Tuning a minibinder against the copper chaperone PCu(A)C

The target was PCu(A)C from a Gammaproteobacteria bacterium: MKSRNLIITSFFLVLFSLNQASAGEHITIHNAWLREAPPAIKVMAGYLQIENTSDKALILISAESSEFERIEFHLSTTKDGIARMQQQDEIVIAPNTTFTFKPGSYHLMLFNNTVPMREGKSTSIKLNFDSGDTHEFDAIVKKSDSNNAHQHHNHH

The starting binder had 63 residues: MVFEFEVFKDDKELQEAFEIMASAYKDEIEKLGIKSPKEFKKFFKKALKEAKLYKKWLKERKQ

Modelled complex:
Amino acid sequence: MKSRNLIITSFFLVLFSLNQASAGEHITIHNAWLREAPPAIKVMAGYLQIENTSDKALILISAESSEFERIEFHLSTTKDGIARMQQQDEIVIAPNTTFTFKPGSYHLMLFNNTVPMREGKSTSIKLNFDSGDTHEFDAIVKKSDSNNAHQHHNHH
Amino acid sequence: MVFEFEVFKDDKELQEAFEIMASAYKDEIEKLGIKSPKEFKKFFKKALKEAKLYKKWLKERKQ
């Protein structure tokens, strides 16, 4: 008389079940580009949108690229005819929001490119968060936002 | 670090160009330790001049 004791435990599935929730999984980069600069100018501006799909605030503390010596976060404002430009030590990205870097507002400043940065070149940028998480994306070099000439062409 | 000047014309493209040029002088400004409003305006005037040249350069390349 054979007794089959089939105790199927899912503990093997539990052993392989890794919970990998990180900032990188909840970040999407949109519309990333760098403004082309004259050859003599060793600083470029960068623009992008950072979507945070998580329920936690993300704190961006630095950015880096192998094709630049340094990247900084800056905010430009104009009030009462006075322009201010302020370096930001960090960027707080609220839960379930999109944080926008755009001309005349928040932007990247990318210093001392190590290779030529011509229109149409793609370059990789890595974002570092206070959690230790990272996120890497590609940006394309453009002459200006007027590469969308139909928008510039639009008469009001 | 905060870069200021007393007068600014509302022109987004010039503002961007000015910001790029002012950032190009950031290390020079920090090294000099600028402490007077007159010297601060001198560096912003230089950056503004370079920004106007940069804006012109962008326009010429669109043609």

The site lay mostly on the target's strands. The binder's first strand paired with the target strand around M85. Its first helix covered target I41, V43, A45 and M109, flanked by salt bridges to target R35, R70 and E72, and its second helix rested on the target's E36–P38 loop and K143.

All structures and binding outcomes here were computed, and none was measured. Each step was made on the working design, the best so far, and its replacements were kept only if predicted binding improved.

Step 1. E16->W, S23->Y and Y54->L came together. Binder E16 had formed a salt bridge with target R35, S23 had touched target M109, and Y54 had lain on the target's loop, hydrogen bonding to the E36 backbone. Computed against the working design, the trio was negative for binding. No reliable bound arrangement emerged. Lost polar contacts or crowding at position 23 could be responsible, but their effects could not be separated.

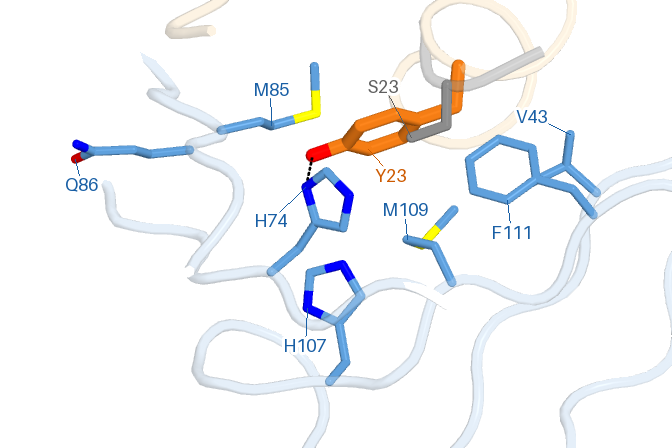
S23->Y near target H74, M85 and M109, with the old side chain gray, the new one orange and target residues blue. Throughout, dashed lines are the polar contacts of just the one model drawn; the text follows the consensus of the predictions, so the two can differ.

Step 2. E6->H changed a strand residue that only grazed target G81 and I82. It was likely neutral for binding. Histidine grazed the same pair, suggesting that the interface asked little of this side chain, although neighboring binder V7 picked up target T78.

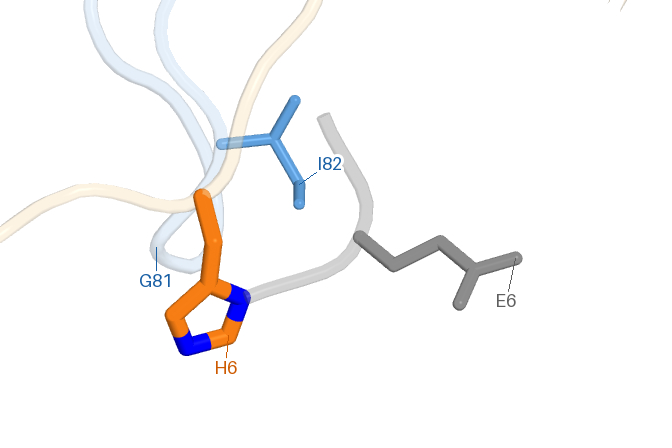
E6->H near target G81 and I82, with the old binder laid onto the new pose.

Step 3. V2->Y, E4->K and R61->E were combined. Binder V2 had touched target R84 and Q86, E4 had a salt bridge to target R84, and R61 had one to target E36. Predicted affinity declined, and the model could not place the binder with confidence. Both charge reversals turned attractive pairs into potentially repulsive ones, a plausible cause, though neither was tested alone.

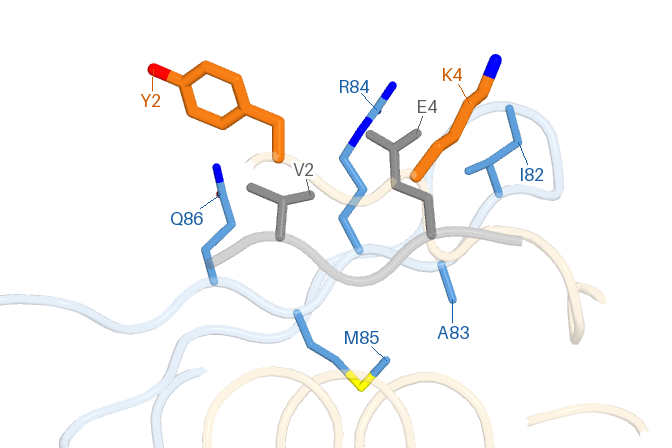
V2->Y and E4->K near target R84 and Q86, with the variant laid onto the earlier pose.

Step 4. E16->Y, I20->W and S23->M reworked the first helix, where E16 had paired with target R35, I20 had covered target A45 and M109, and S23 had also met M109. With these in place, the modelled binder appeared to match the working design. Y16 lost the salt bridge and lay on target P103 and G104. W20 added contacts with target R35 and V43, including a hydrogen bond to the V43 backbone, while M23 reached target H74 and M85. The added packing may have offset the lost charge pair.

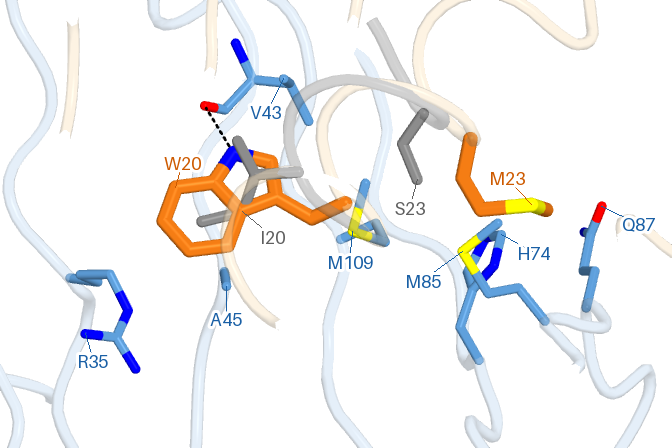
I20->W and S23->M among target R35, V43, A45, H74, M85 and M109.

Step 5. E19->Q altered a first-helix glutamate that rested on target M85. Predicted binding deteriorated, and the complex became uncertain. Glutamine keeps roughly the same shape without the charge, so the carboxylate seemed to matter, though it had shown no salt bridge to explain why.

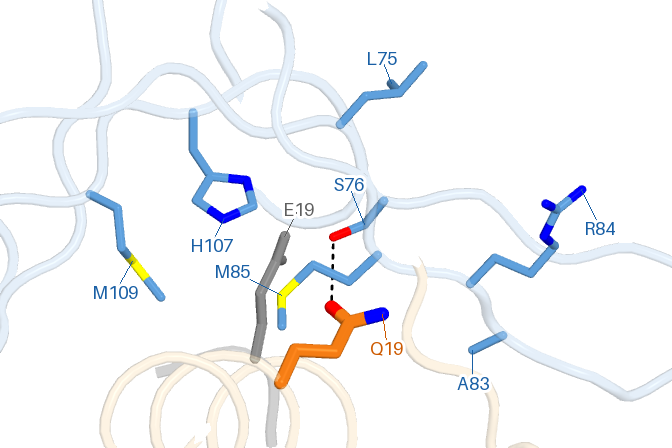
E19->Q near target S76, M85 and H107.

Step 6. E19->K put a positive charge at the same spot over target M85. In this model, it left the binder worse at binding, with no dependable placement. Lysine's long carbon chain could in principle pack against methionine, so this again suggested that packing was only part of the glutamate's role.

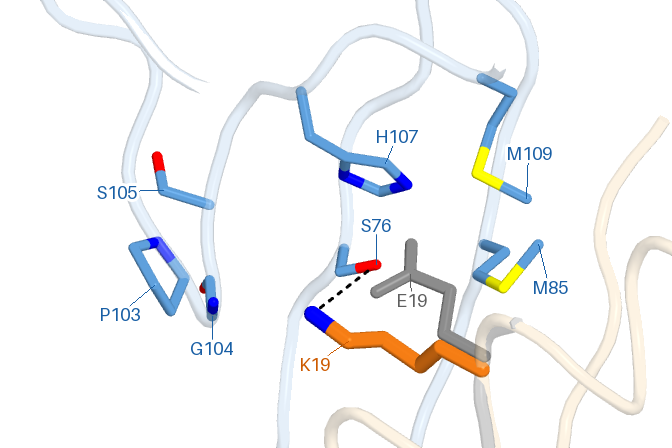
E19->K near target S76, M85 and H107.

Step 7. F3->N replaced a strand residue that both touched target M85 and shared a backbone hydrogen bond with it. The computed effect on binding was negative, and no clear docking resulted. Asparagine offers little nonpolar surface and is a poor strand former, so it may have weakened both packing and pairing.

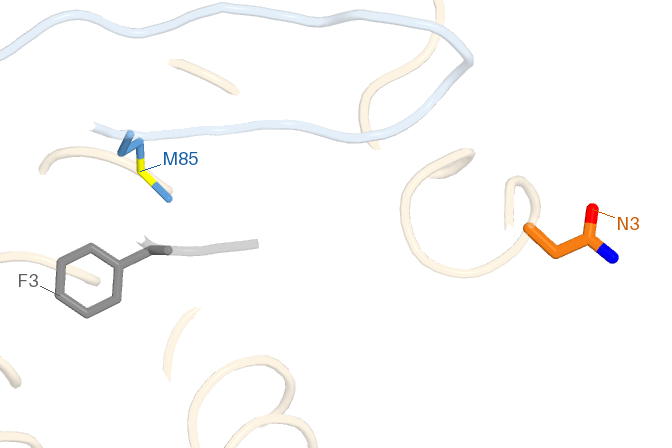
F3->N beside target M85, with the variant laid onto the earlier pose.

Step 8. D27->F changed the first-helix aspartate that formed a salt bridge with target R70. It was likely detrimental to binding, and the binder's position became unreliable. An aromatic ring can stack on arginine, but here that apparently could not substitute for an opposite charge.

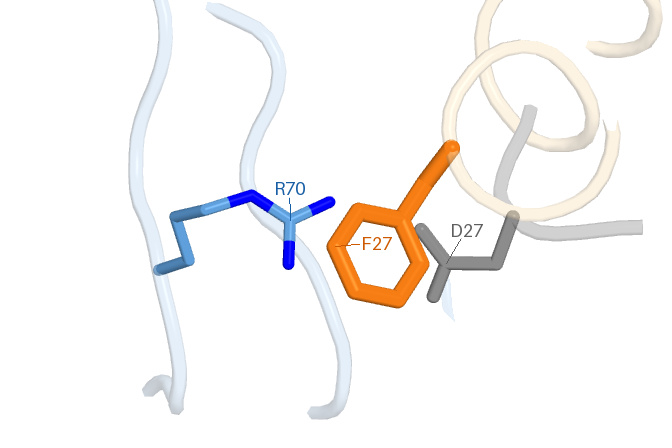
D27->F beside target R70.

Step 9. E6->S, W57->R and K62->N were made together. Binder W57 had covered target E36, A37 and P38, while E6 had only brushed the target and K62 had no lasting contact. Predicted affinity fell, leaving no trustworthy complex. Losing the tryptophan's broad face against the loop was the likeliest cause, though it was not isolated.

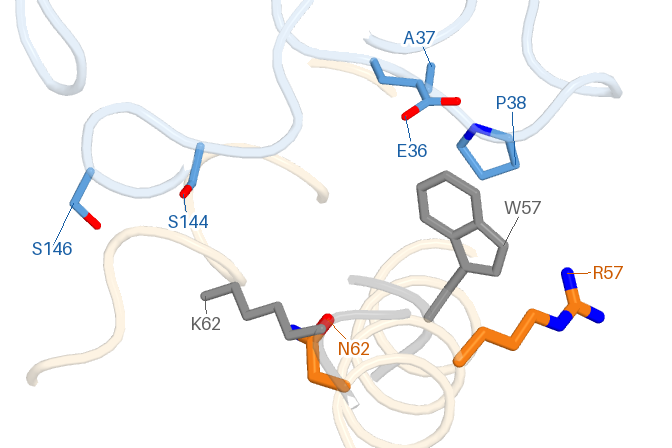
W57->R and K62->N near target E36, A37 and P38.

Step 10. E4->M, F5->I and D27->Q changed the binder's salt-bridge partners for target R84 and R70, along with the ring resting on target A83. The variant was predicted to underperform the working design, and its docking was unresolved. Neutralizing two acids that faced arginines may have been costly, as steps 3 and 8 also hinted, but the smaller residue at position 5 could have contributed.

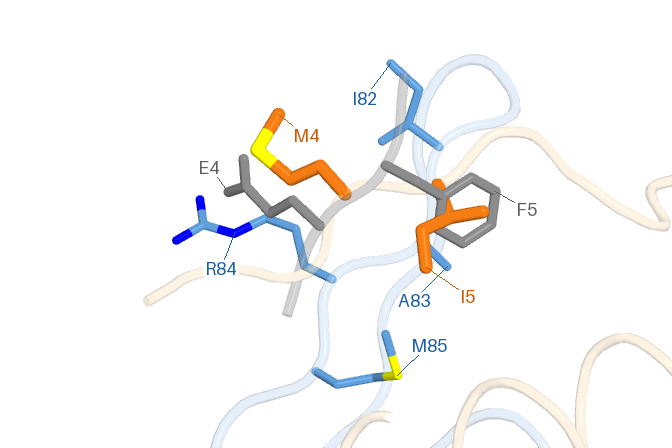
F5->I and E4->M along target I82, A83, R84 and M85.

Step 11. F8->Q changed a binder loop residue with no consistent target contact. Predicted binding remained comparable. Glutamine also stayed clear of the target, which probably explained the indifference, and only minor contacts around target K143 shifted.

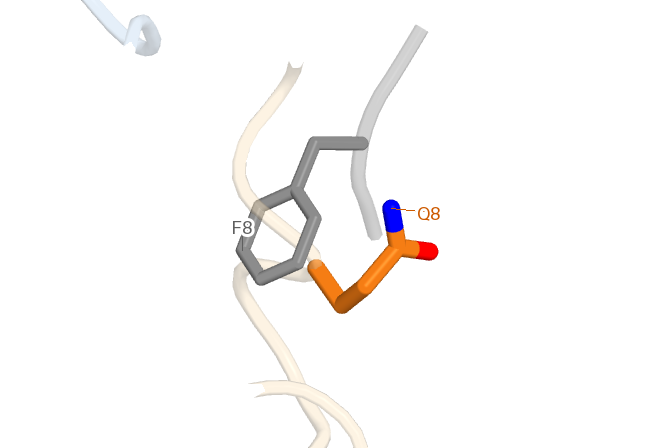
F8->Q, with the old binder laid onto the new pose and no target residue close enough to draw.

Step 12. L58->I changed a second-helix residue that lightly brushed target E36 and K143. In the model, the binder was no better or worse at binding. Isoleucine brushed target R35 instead, and trading one glancing contact for another seemed to matter little.

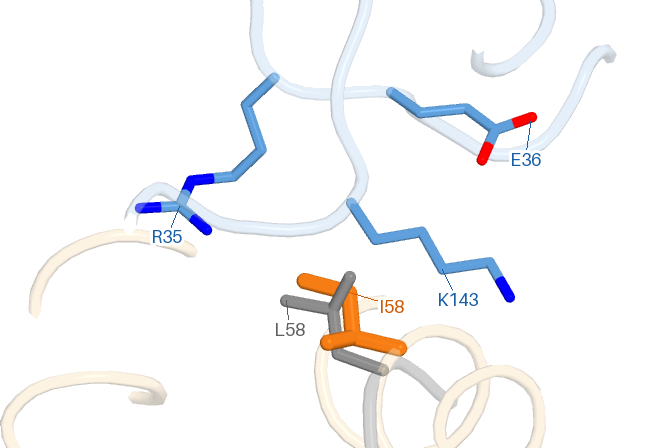
L58->I near target R35, E36 and K143.

Step 13. E19->R returned to the glutamate over target M85. The computed result was negative for binding, with no convincing bound structure. Glutamine, lysine and arginine had now all fared worse, suggesting a preference for the negative charge here, although the contacts did not reveal its source.

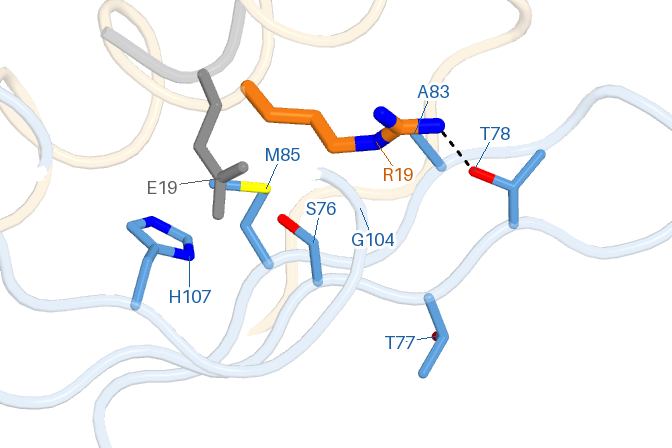
E19->R near target S76, T78 and M85.

Step 14. A24->E enlarged a first-helix residue that sat against target V43. It was likely harmful to binding, and the model found no secure fit. A larger, charged side chain probably suited this close, nonpolar contact poorly.

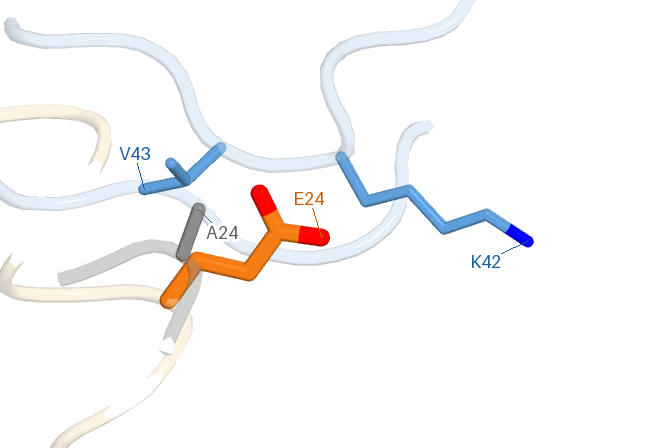
A24->E near target K42 and V43.

Step 15. R61->N changed a second-helix arginine that had a salt bridge to target E36 but also lay against the like-charged target K143. Predicted affinity held steady, so the starting sequence was still the working design. Asparagine kept only a backbone hydrogen bond with K143. Losing an attraction and a repulsion together may have evened out.

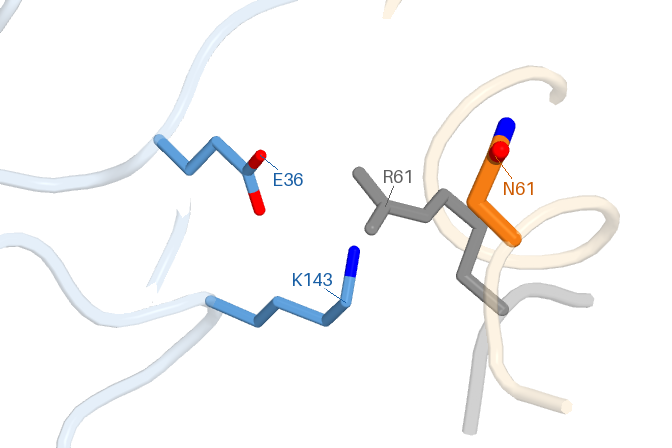
R61->N near target E36 and K143.

Step 16. S23->A removed the hydroxyl from the serine facing target M109. With it in place, the binder was predicted to outbind the working design by a wide margin, and it became the new working design. Alanine touched target F111 as well as M109. Elsewhere, binder V7, Y54 and L58 gained contacts with target T78, E36 and R35, respectively, while R61 lost its backbone hydrogen bond. Alanine favors helices and spares a hydroxyl from burial among nonpolar groups, which probably helped the helix seat. The larger residues tried here had come with other replacements, so their own effects remained unclear.

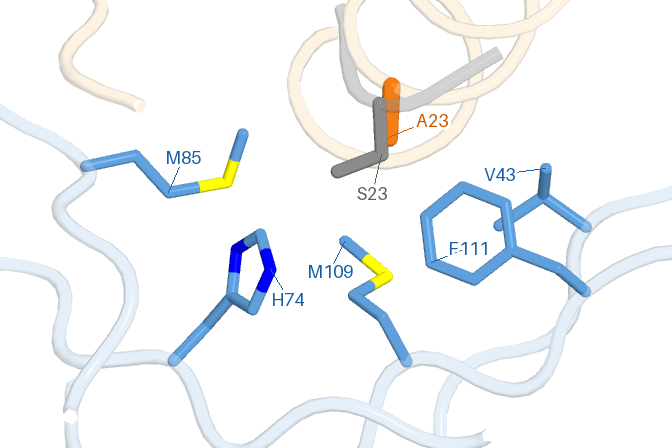
S23->A near target V43, M109 and F111.

Step 17. M21->R, L58->K and K62->R were added to the A23 design. Binder M21 had touched target I41, L58 had lain against target R35 and K143, and K62 had skimmed target E36 and K143. Predicted binding deteriorated sharply, and no reliable complex formed in the model. A charge against nonpolar I41 and a lysine near two positive target residues were both plausible culprits.

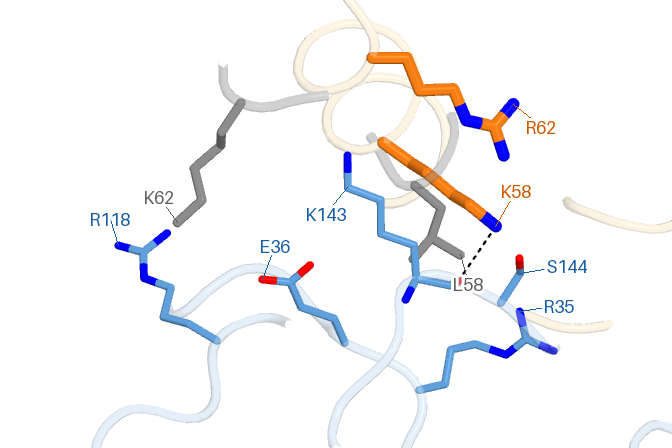
L58->K and K62->R near target R35, E36 and K143.

Step 18. A22->L in the first helix was combined with F40->I and F44->K in the second. None of the old residues had a stable target contact in the working design. In this model, the trio left the binder far better at binding, and all three were carried forward. L22 only grazed target M85, I40 and K44 stayed off the target, and binder K26 regained its salt bridge with target E72. These contacts hardly explained so large a gain. The binder's own packing may have changed, but no single replacement could be credited.

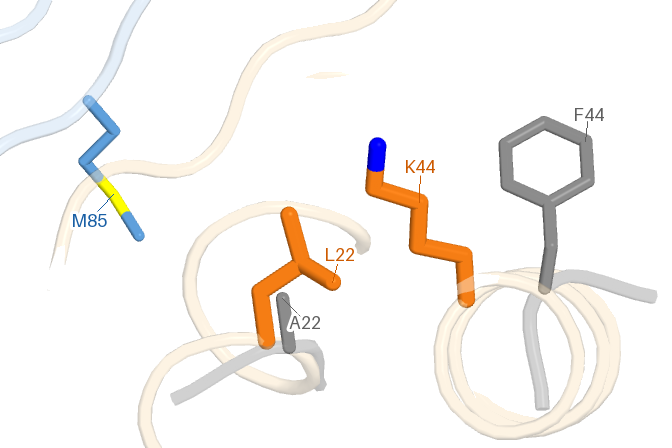
A22->L and F44->K, with target M85 drawn.

Step 19. E16->Y was tried alone. By now binder E16 both paired with target R35 and hydrogen bonded to target Y47. Computed against the working design, it was negative for binding and was dropped. Tyrosine lay on target R35 and A45 but made neither polar link. Binder E4 also lost its salt bridge to target R84, and Y54 lost its hold on target E36. Packing apparently could not repay these losses, so the tolerance seen in step 4 may have depended on the accompanying replacements or the earlier background.

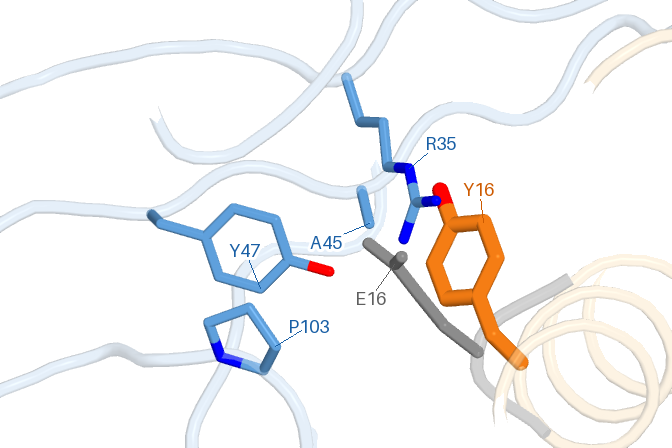
E16->Y near target R35, A45 and Y47.

The best design came from step 18 and carried A22->L, S23->A, F40->I and F44->K. It had a confidently modelled interface and was predicted to bind far better than the start: MVFEFEVFKDDKELQEAFEIMLAAYKDEIEKLGIKSPKEIKKFKKKALKEAKLYKKWLKERKQ

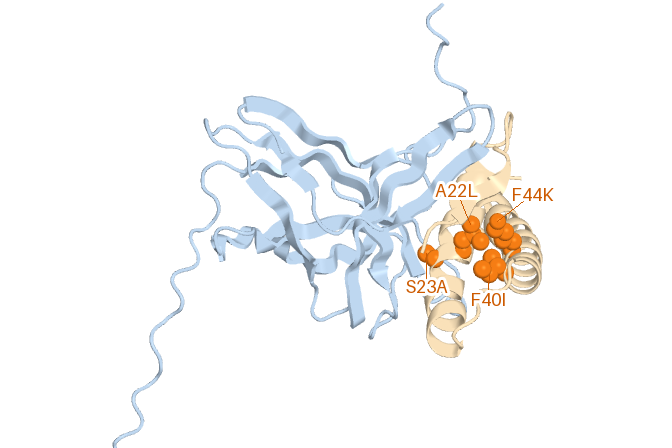
The final complex, with the target pale blue, the binder pale orange and the side chains that differ from the start as orange spheres.

For this target, the predictions favored a binder strand paired with target G81, A83 and M85, with a phenylalanine retained at position 3. On the first helix, they favored nonpolar I20 and M21 and small A23 and A24 over the patch of target I41, V43, A45 and M109. Alanine at 23 was the clearest single gain, while L22, I40 and K44 were supported only as a set.

Around that patch, the favored design matched charges: binder E4 with target R84, E16 with R35, D27 with R70, and K26 with E72. Glutamate was also preferred at 19, where it ended up touching target M85 and hydrogen bonding to target S76. Aromatic Y54 and W57 covered the target's E36–P38 loop, though both were only replaced in combinations. Positions 6, 8, 58 and 61 each tolerated a single replacement. The predictions argued against neutralizing or reversing the interface acids, placing charge on the nonpolar patch and, less certainly, adding positive charge beside target R35 and K143.